# A nanobody against a probable 2-phosphosulfolactate phosphatase

A tyrosine, set beside an aspartate on one helix, was the landmark of the site studied here. The target was a probable 2-phosphosulfolactate phosphatase from Bacteroidota, and the binder was a nanobody. Every structure and every conclusion about binding below came from computation rather than measurement.

Target sequence: MKTVEVCLSPKLYSEKLTEGGFITVITDIFRATTSVVAALDYGIKAILPVADLERARGLKRQGYVVAAEREGIKLDFADIGNSATEFFHPELIGKTIAYSTTNGVKAINMSSDAQEVLLGAFMNLSAVAERLSKKEESVVIFCSGWKNKVNLEDTLFAGALATLMTEKYGYTTNCDSAHLAMDLWQIARNDLFSYIEKSSHRHRLAHVISKELVEYTFTLDSSKMVPVFRGGLLVAGD

Starting nanobody: DVQLQESGGGLVQAGGSLRLSCAASGSTSEIKMMGWWRQAPGKEREFVARIYTPGNTVLADSVKGRFTISIDSAENTLALQMNRLKPEDTAVYYCFAITERFYWGQGTQVTVSS

Predicted structure:
Amino acid sequence: MKTVEVCLSPKLYSEKLTEGGFITVITDIFRATTSVVAALDYGIKAILPVADLERARGLKRQGYVVAAEREGIKLDFADIGNSATEFFHPELIGKTIAYSTTNGVKAINMSSDAQEVLLGAFMNLSAVAERLSKKEESVVIFCSGWKNKVNLEDTLFAGALATLMTEKYGYTTNCDSAHLAMDLWQIARNDLFSYIEKSSHRHRLAHVISKELVEYTFTLDSSKMVPVFRGGLLVAGD
Amino acid sequence: DVQLQESGGGLVQAGGSLRLSCAASGSTSEIKMMGWWRQAPGKEREFVARIYTPGNTVLADSVKGRFTISIDSAENTLALQMNRLKPEDTAVYYCFAITERFYWGQGTQVTVSS
Repeated sequence: MKTVEVCLSPKLYSEKLTEGGFITVITDIFRATTSVVAALDYGIKAILPVADLERARGLKRQGYVVAAEREGIKLDFADIGNSATEFFHPELIGKTIAYSTTNGVKAINMSSDAQEVLLGAFMNLSAVAERLSKKEESVVIFCSGWKNKVNLEDTLFAGALATLMTEKYGYTTNCDSAHLAMDLWQIARNDLFSYIEKSSHRHRLAHVISKELVEYTFTLDSSKMVPVFRGGLLVAGD
Repeated sequence: DVQLQESGGGLVQAGGSLRLSCAASGSTSEIKMMGWWRQAPGKEREFVARIYTPGNTVLADSVKGRFTISIDSAENTLALQMNRLKPEDTAVYYCFAITERFYWGQGTQVTVSS
């Protein structure tokens, strides 16, 4: 009997009820997981997630291409910013790129007790669900949030995934956060773009994320790419 | 700005073929990726295919082996060759392009009769 649980914030992950072997799906819709899925789908070989800026500077000095922003602005030493479209350059195909993300690295580090760590975004929603359905483990959906607070876009992804897992693949849940997320998804799914105008994080990023990039972010199932954290890197899942 | 205009839709019998075209105009030198989405009546919009460069394409599993995506960069024209069409391919097909922004076309209707 496989279960799905939702952790709406990093503050809730250590309190998860799921025991035994499980797979964690990390979501950070604006922007880390969306960008990593897009990058690997494009042909980038691997993403090296980095939280510490001095480490990111060191990786730049070692010859890595570095993606880094703070407060939505590309840092001076970085080669590219953090948005998905920053990765669509032919010269990056086949390379490993250092990606600076505080929330993403935090979520990965907190997920050390999982059998496998996957990254989820709306682009790979069905692909993530299909990969999970072939495994024996229960699922924990980890919403990265913002400053340890719940955010709408990660919760919507968690609701969409939990809905697929329960309705299509027969998973069960005793998690009220999963019920909350699934209900939110039902409310929003028919007009996501209008609904997401409420998102506080979307408004904080409005100066760097166009309406068109928001549409890209919320377009379901445009990729079969499922990033897996393996050996310190985010790579294409087998 | 990029403007997209689809053409080539129509009615075809099952097993037949259609070729969709999408002409891009405006700031086309900044286009990083183009593709096709479709929406059947009462269903969510569905990914069909995308192309980053002539050698870097992705197709949805439902259309692999039947559909081919290509781009004529001299004409800035995206094409979708659709072979062995099935009734479930019936949908409005939308062209899209990505620069720093995401652009959609108006859509073209494809109807596959049994």

Residues were numbered sequentially along each chain, not by an antibody scheme. Each mutant was made from the best design so far, called the reference, and compared with it.

## The CDR2 and CDR3 loops

The first mutant carried I98→M and R101→E in CDR3. The starting design had no reliable pose, so neither old residue had known partners. With these changes, the modelled complex seemed more loosely bound. The pose stayed uncertain, leaving no contacts to explain the drop.

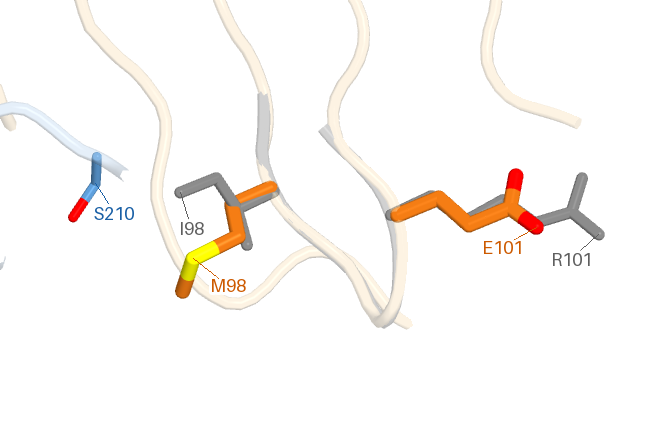
I98→M and R101→E are shown with target S210, with old side chains gray, new ones orange and target residues blue. Each close-up shows one of several predicted models, with close polar atoms joined by dashes; the text follows the consensus of the predictions, so the two can differ.

R50→L and Y52→A replaced two large CDR2 side chains, also without known partners. Against the reference, this variant was predicted to bind more weakly. It too lacked a dependable pose, and the cause remained open.

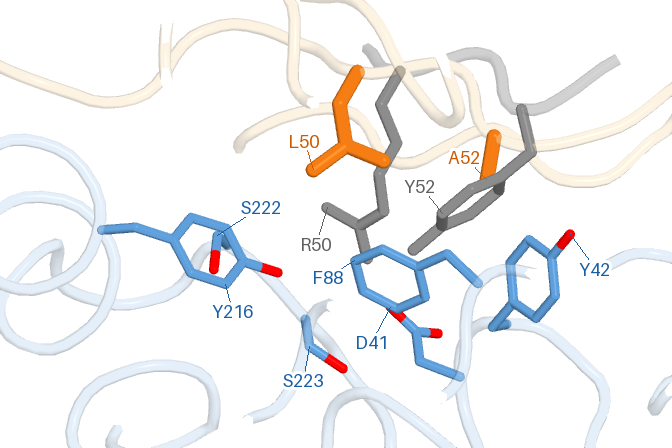
R50→L and Y52→A are shown with target D41, Y42, F88 and Y216.

Y52→L and F102→M exchanged an aromatic ring in each loop for a nonaromatic hydrophobic chain. With both in place, predicted binding was stronger, and this mutant became the reference. A credible pose emerged, with L52 against target Y42 and M102 against target E212 and Y216. Both side chains suited tyrosine rings, though their contributions could not be separated.

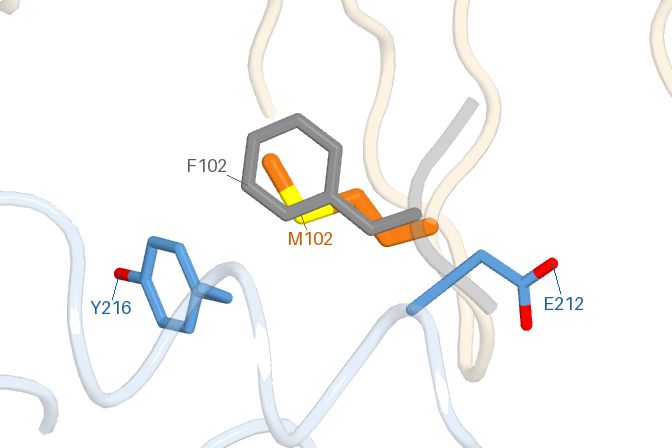
F102→M is shown with target E212 and Y216.

I98→Y and T99→I enlarged neighbors in CDR3, where I98 had rested on target Y216 and T99 had grazed target T85. The modelled complex seemed far more loosely bound. The pose became unreliable, perhaps because the loop had no room for the added bulk.

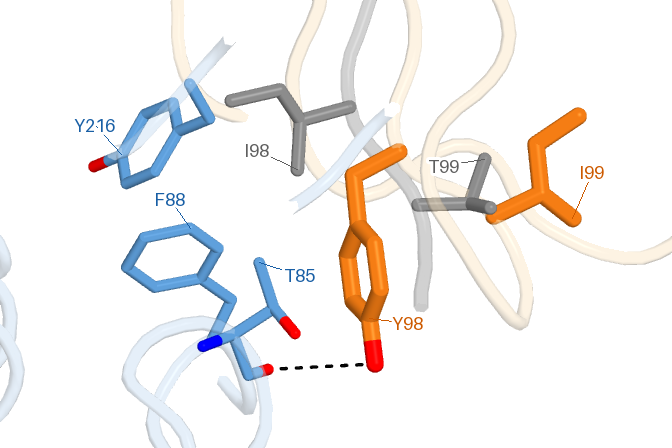
I98→Y and T99→I are shown with target T85, F88 and Y216.

## The target's S222–K224 loop and D41–Y42 helix

V58→F came with M102→L. V58, in CDR2, had touched target K224, while M102 had lain against target E212 and Y216. This variant was predicted to bind more tightly than the reference, and both changes were carried forward. F58 spread across target S222, S223 and K224, while L102 kept the methionine's partners. The ring's wider coverage was a plausible, though unisolated, source of the gain.

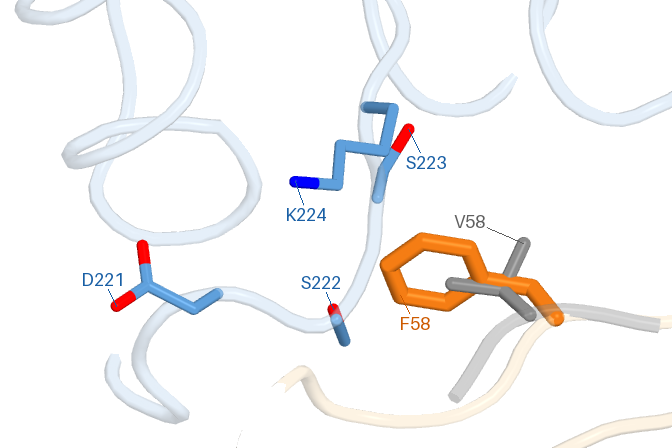
V58→F is shown with target D221, S222, S223 and K224.

L52→I and I98→V were conservative changes. L52 had met target Y42, and I98 by then reached target T85, F88 and Y216. With both in place, computed binding was about the same, so the reference stood. I52 still met Y42, and the shorter V98 gave up only Y216. Both positions apparently tolerated a similar branched side chain.

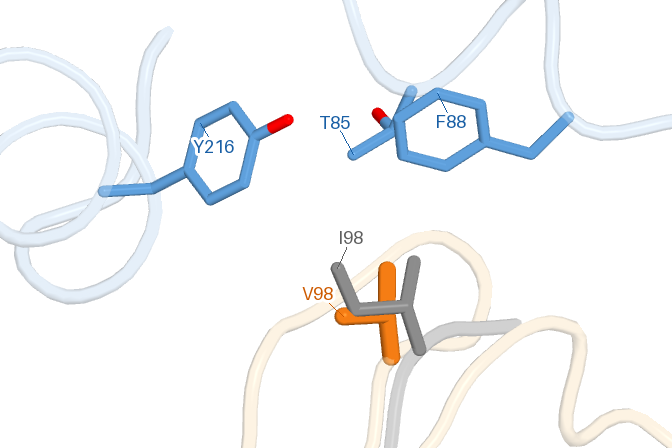
I98→V is shown with target T85, F88 and Y216.

L52→M and T99→K put longer, flexible chains where leucine had touched target Y42 and threonine had brushed target T85. The modelled complex seemed much more loosely bound. No trustworthy pose remained. Methionine preserved hydrophobic character, so the long, charged lysine was the likelier cause.

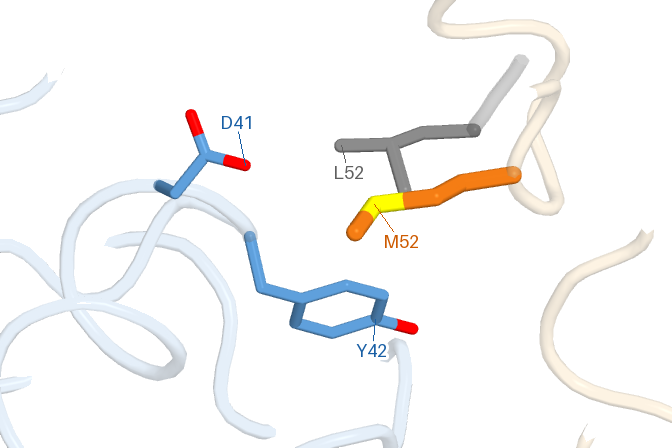
L52→M is shown with target D41 and Y42.

R50→Y and L52→P altered the CDR2 residues that had formed a salt bridge with target D41 and packed against target Y42, respectively. Relative to the reference, the variant was expected to bind far more weakly. Its pose was unresolved. Tyrosine could not replace arginine's charge, and proline may have distorted the loop.

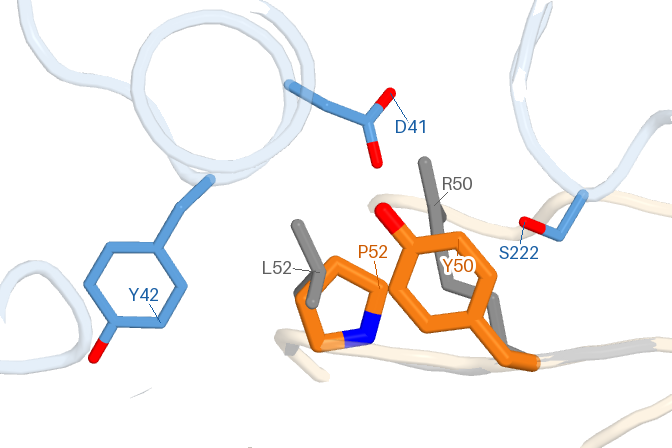
R50→Y and L52→P are shown on the reference's pose with target D41, Y42 and S222.

F58→E and T99→L changed the ring covering target S222–K224 and the threonine skimming target T85. With these in place, predicted binding was far weaker. The nanobody had no settled position. Any attraction between glutamate and target K224 apparently failed to offset the lost ring, the bulkier residue 99, or both.

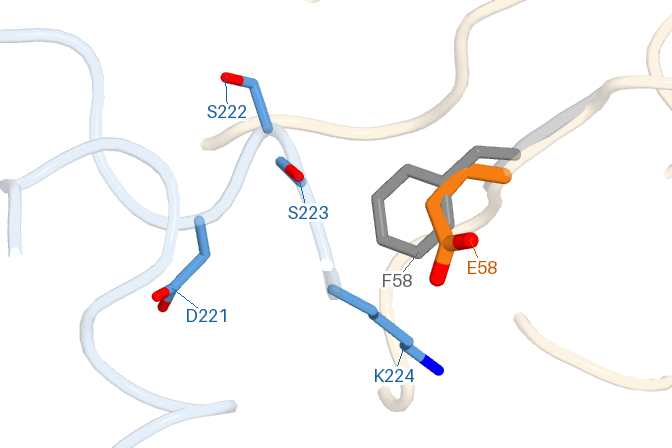
F58→E is shown with target D221, S222, S223 and K224.

L52→N and L102→K made two hydrophobic contacts polar, one facing target Y42 and the other target E212 and Y216. The modelled complex seemed far more loosely bound. No firm pose was found. Although lysine could in principle pair with E212, the result suggested that at least one position needed nonpolar surface.

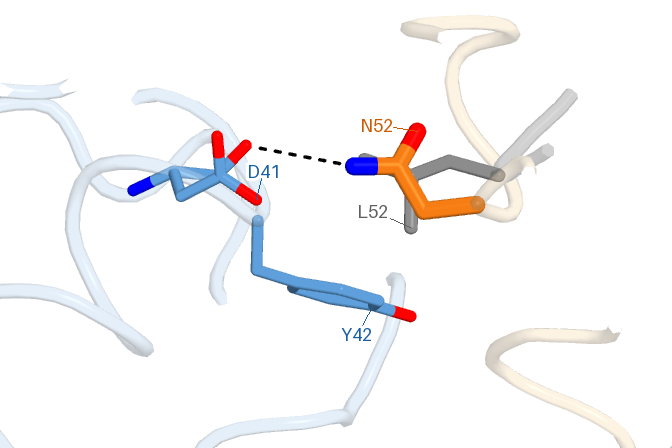
L52→N is shown with target D41 and Y42.

L52→Y and F58→W enlarged the side chains lying on target Y42 and S222–K224. Compared with the reference, this variant was predicted to bind more weakly. Y52 hydrogen-bonded to target D41 and packed against Y42 and F88, but W58 missed S223. Elsewhere, binder E44 gained a salt bridge to target R189, binder P54 met target P90, and binder E100 lost its backbone hydrogen bond to target T85. Tryptophan may have fitted the loop less well, but the contacts did not clearly explain the decline.

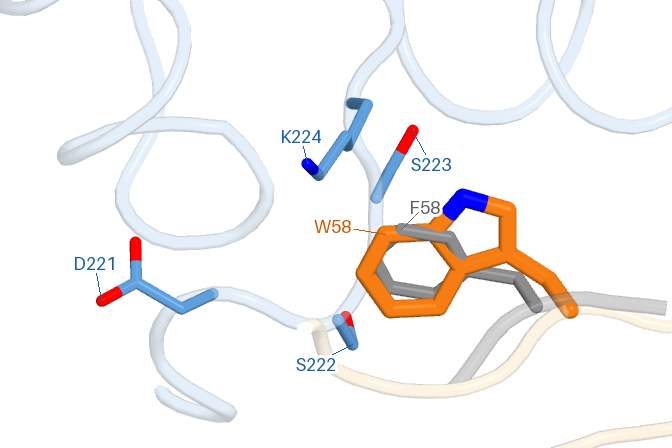
F58→W is shown with target D221, S222, S223 and K224.

## Around target T85, F88 and Y42

K32→I in CDR1 accompanied T99→N. K32 had lain along target F88 and H89, and T99 had only just reached target T85. With both changes in place, computed binding was much weaker. The pose was no longer credible. Isoleucine lacked lysine's reach and charge, although asparagine could equally have unsettled CDR3.

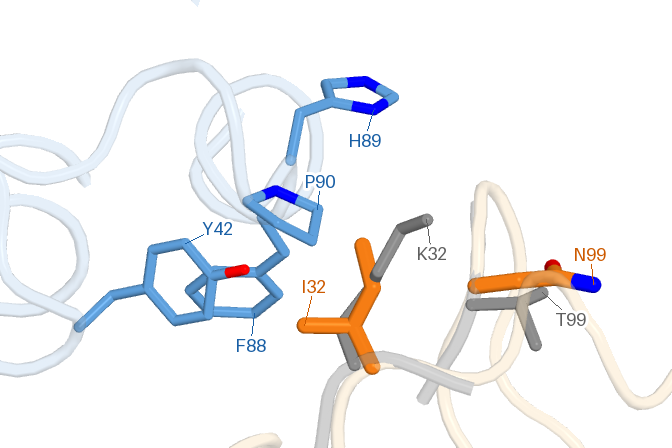
K32→I and T99→N are shown with target Y42, F88, H89 and P90.

L52→S and T99→A shortened the residues in contact with target Y42 and, faintly, target T85. The modelled complex seemed more loosely bound. Neither new residue held a steady contact. Binder E100 lost its backbone hydrogen bond to T85, while binder W104 picked up target E212. Serine was probably too small to cover Y42.

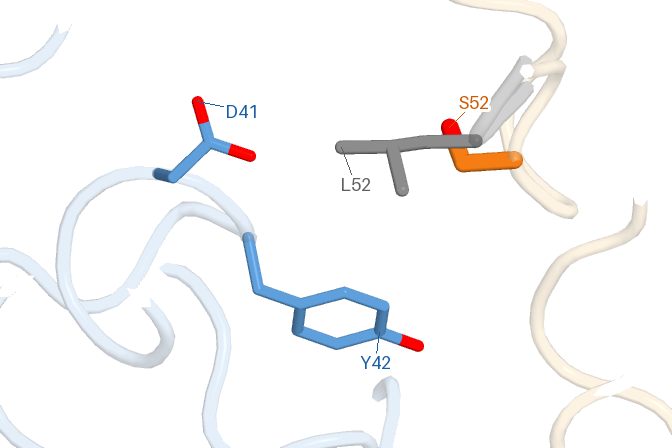
L52→S is shown with target D41 and Y42.

K32→Y and E100→H put rings in place of the lysine along target F88 and H89 and the glutamate with a backbone hydrogen bond to target T85. Against the reference, the variant was expected to bind far more weakly. Its placement was uncertain. A backbone bond need not depend on the side chain, so crowding by either ring was a possible cause.

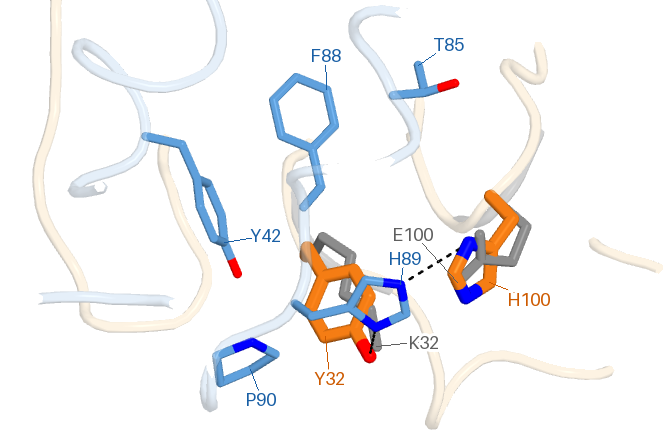
K32→Y and E100→H are shown with target T85, F88 and H89.

L52→Y and L102→M replaced the leucines against target Y42 and against target E212 and Y216. With this pair in place, predicted binding was far stronger, and the mutant became the reference. Y52 hydrogen-bonded to target D41 and packed against D41, Y42 and F88, while M102 kept the same partners.

Binder K32 gained a hydrogen bond to the target's T85 backbone, and binder M33 and F47 reached target Y216 and T219, respectively. Binder I98 left target F88, and binder E100 lost its bond to T85. Tyrosine's ring and hydroxyl seemed well matched to this aromatic and acidic patch. Yet Y52 had also been present in the start and the weaker W58 mutant, so its benefit probably depended on positions 58 and 102.

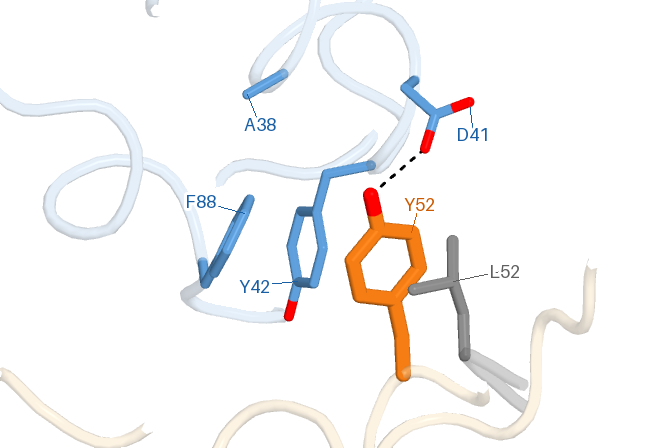
L52→Y is shown with target A38, D41, Y42 and F88.

Y52→D and F58→I removed the rings that had engaged target D41, Y42 and F88 and target S222–K224. The modelled complex seemed far more loosely bound. No reliable pose survived. Aspartate probably faced repulsion from D41, and isoleucine offered the loop less surface.

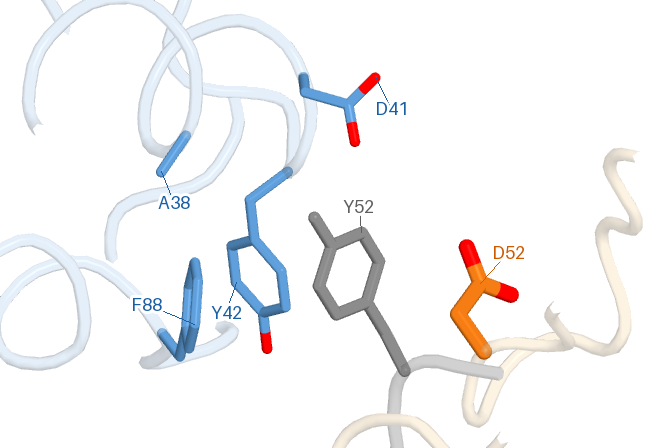
Y52→D is shown with target A38, D41, Y42 and F88.

## What the target wanted

The best design was the L52→Y, L102→M mutant. With tyrosine restored at 52, it differed from the start only by V58→F and F102→M, yet it had a confident interface and far stronger predicted binding.

Final nanobody: DVQLQESGGGLVQAGGSLRLSCAASGSTSEIKMMGWWRQAPGKEREFVARIYTPGNTFLADSVKGRFTISIDSAENTLALQMNRLKPEDTAVYYCFAITERMYWGQGTQVTVSS

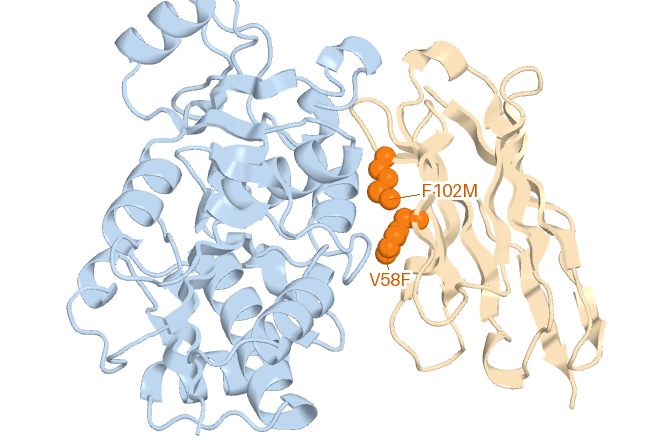
The final complex is shown with the target pale blue, the binder pale orange and side chains that differ from the start as orange spheres.

The predictions favored a CDR2 with arginine at 50 to pair with target D41, tyrosine at 52 for target D41, Y42 and F88, and phenylalanine at 58 across target S222–K224. In CDR3 they favored methionine or leucine at 102 against target E212 and Y216, isoleucine or valine at 98, and the original threonine at 99. In CDR1, K32 linked target T85 and F88.

The unchanged framework also contributed: binder R45 and D61 formed salt bridges with target E215 and K224, and binder W37 and F47 covered target T219. Binder E100 remained close to the like-charged target E86, a possible liability.

Since changes always came in pairs, individual effects remained inferences. On that footing, the predictions argued against losing R50 or K32, small polar residues or proline at 52, glutamate or tryptophan at 58, lysine at 102, and added bulk at 98 or 99.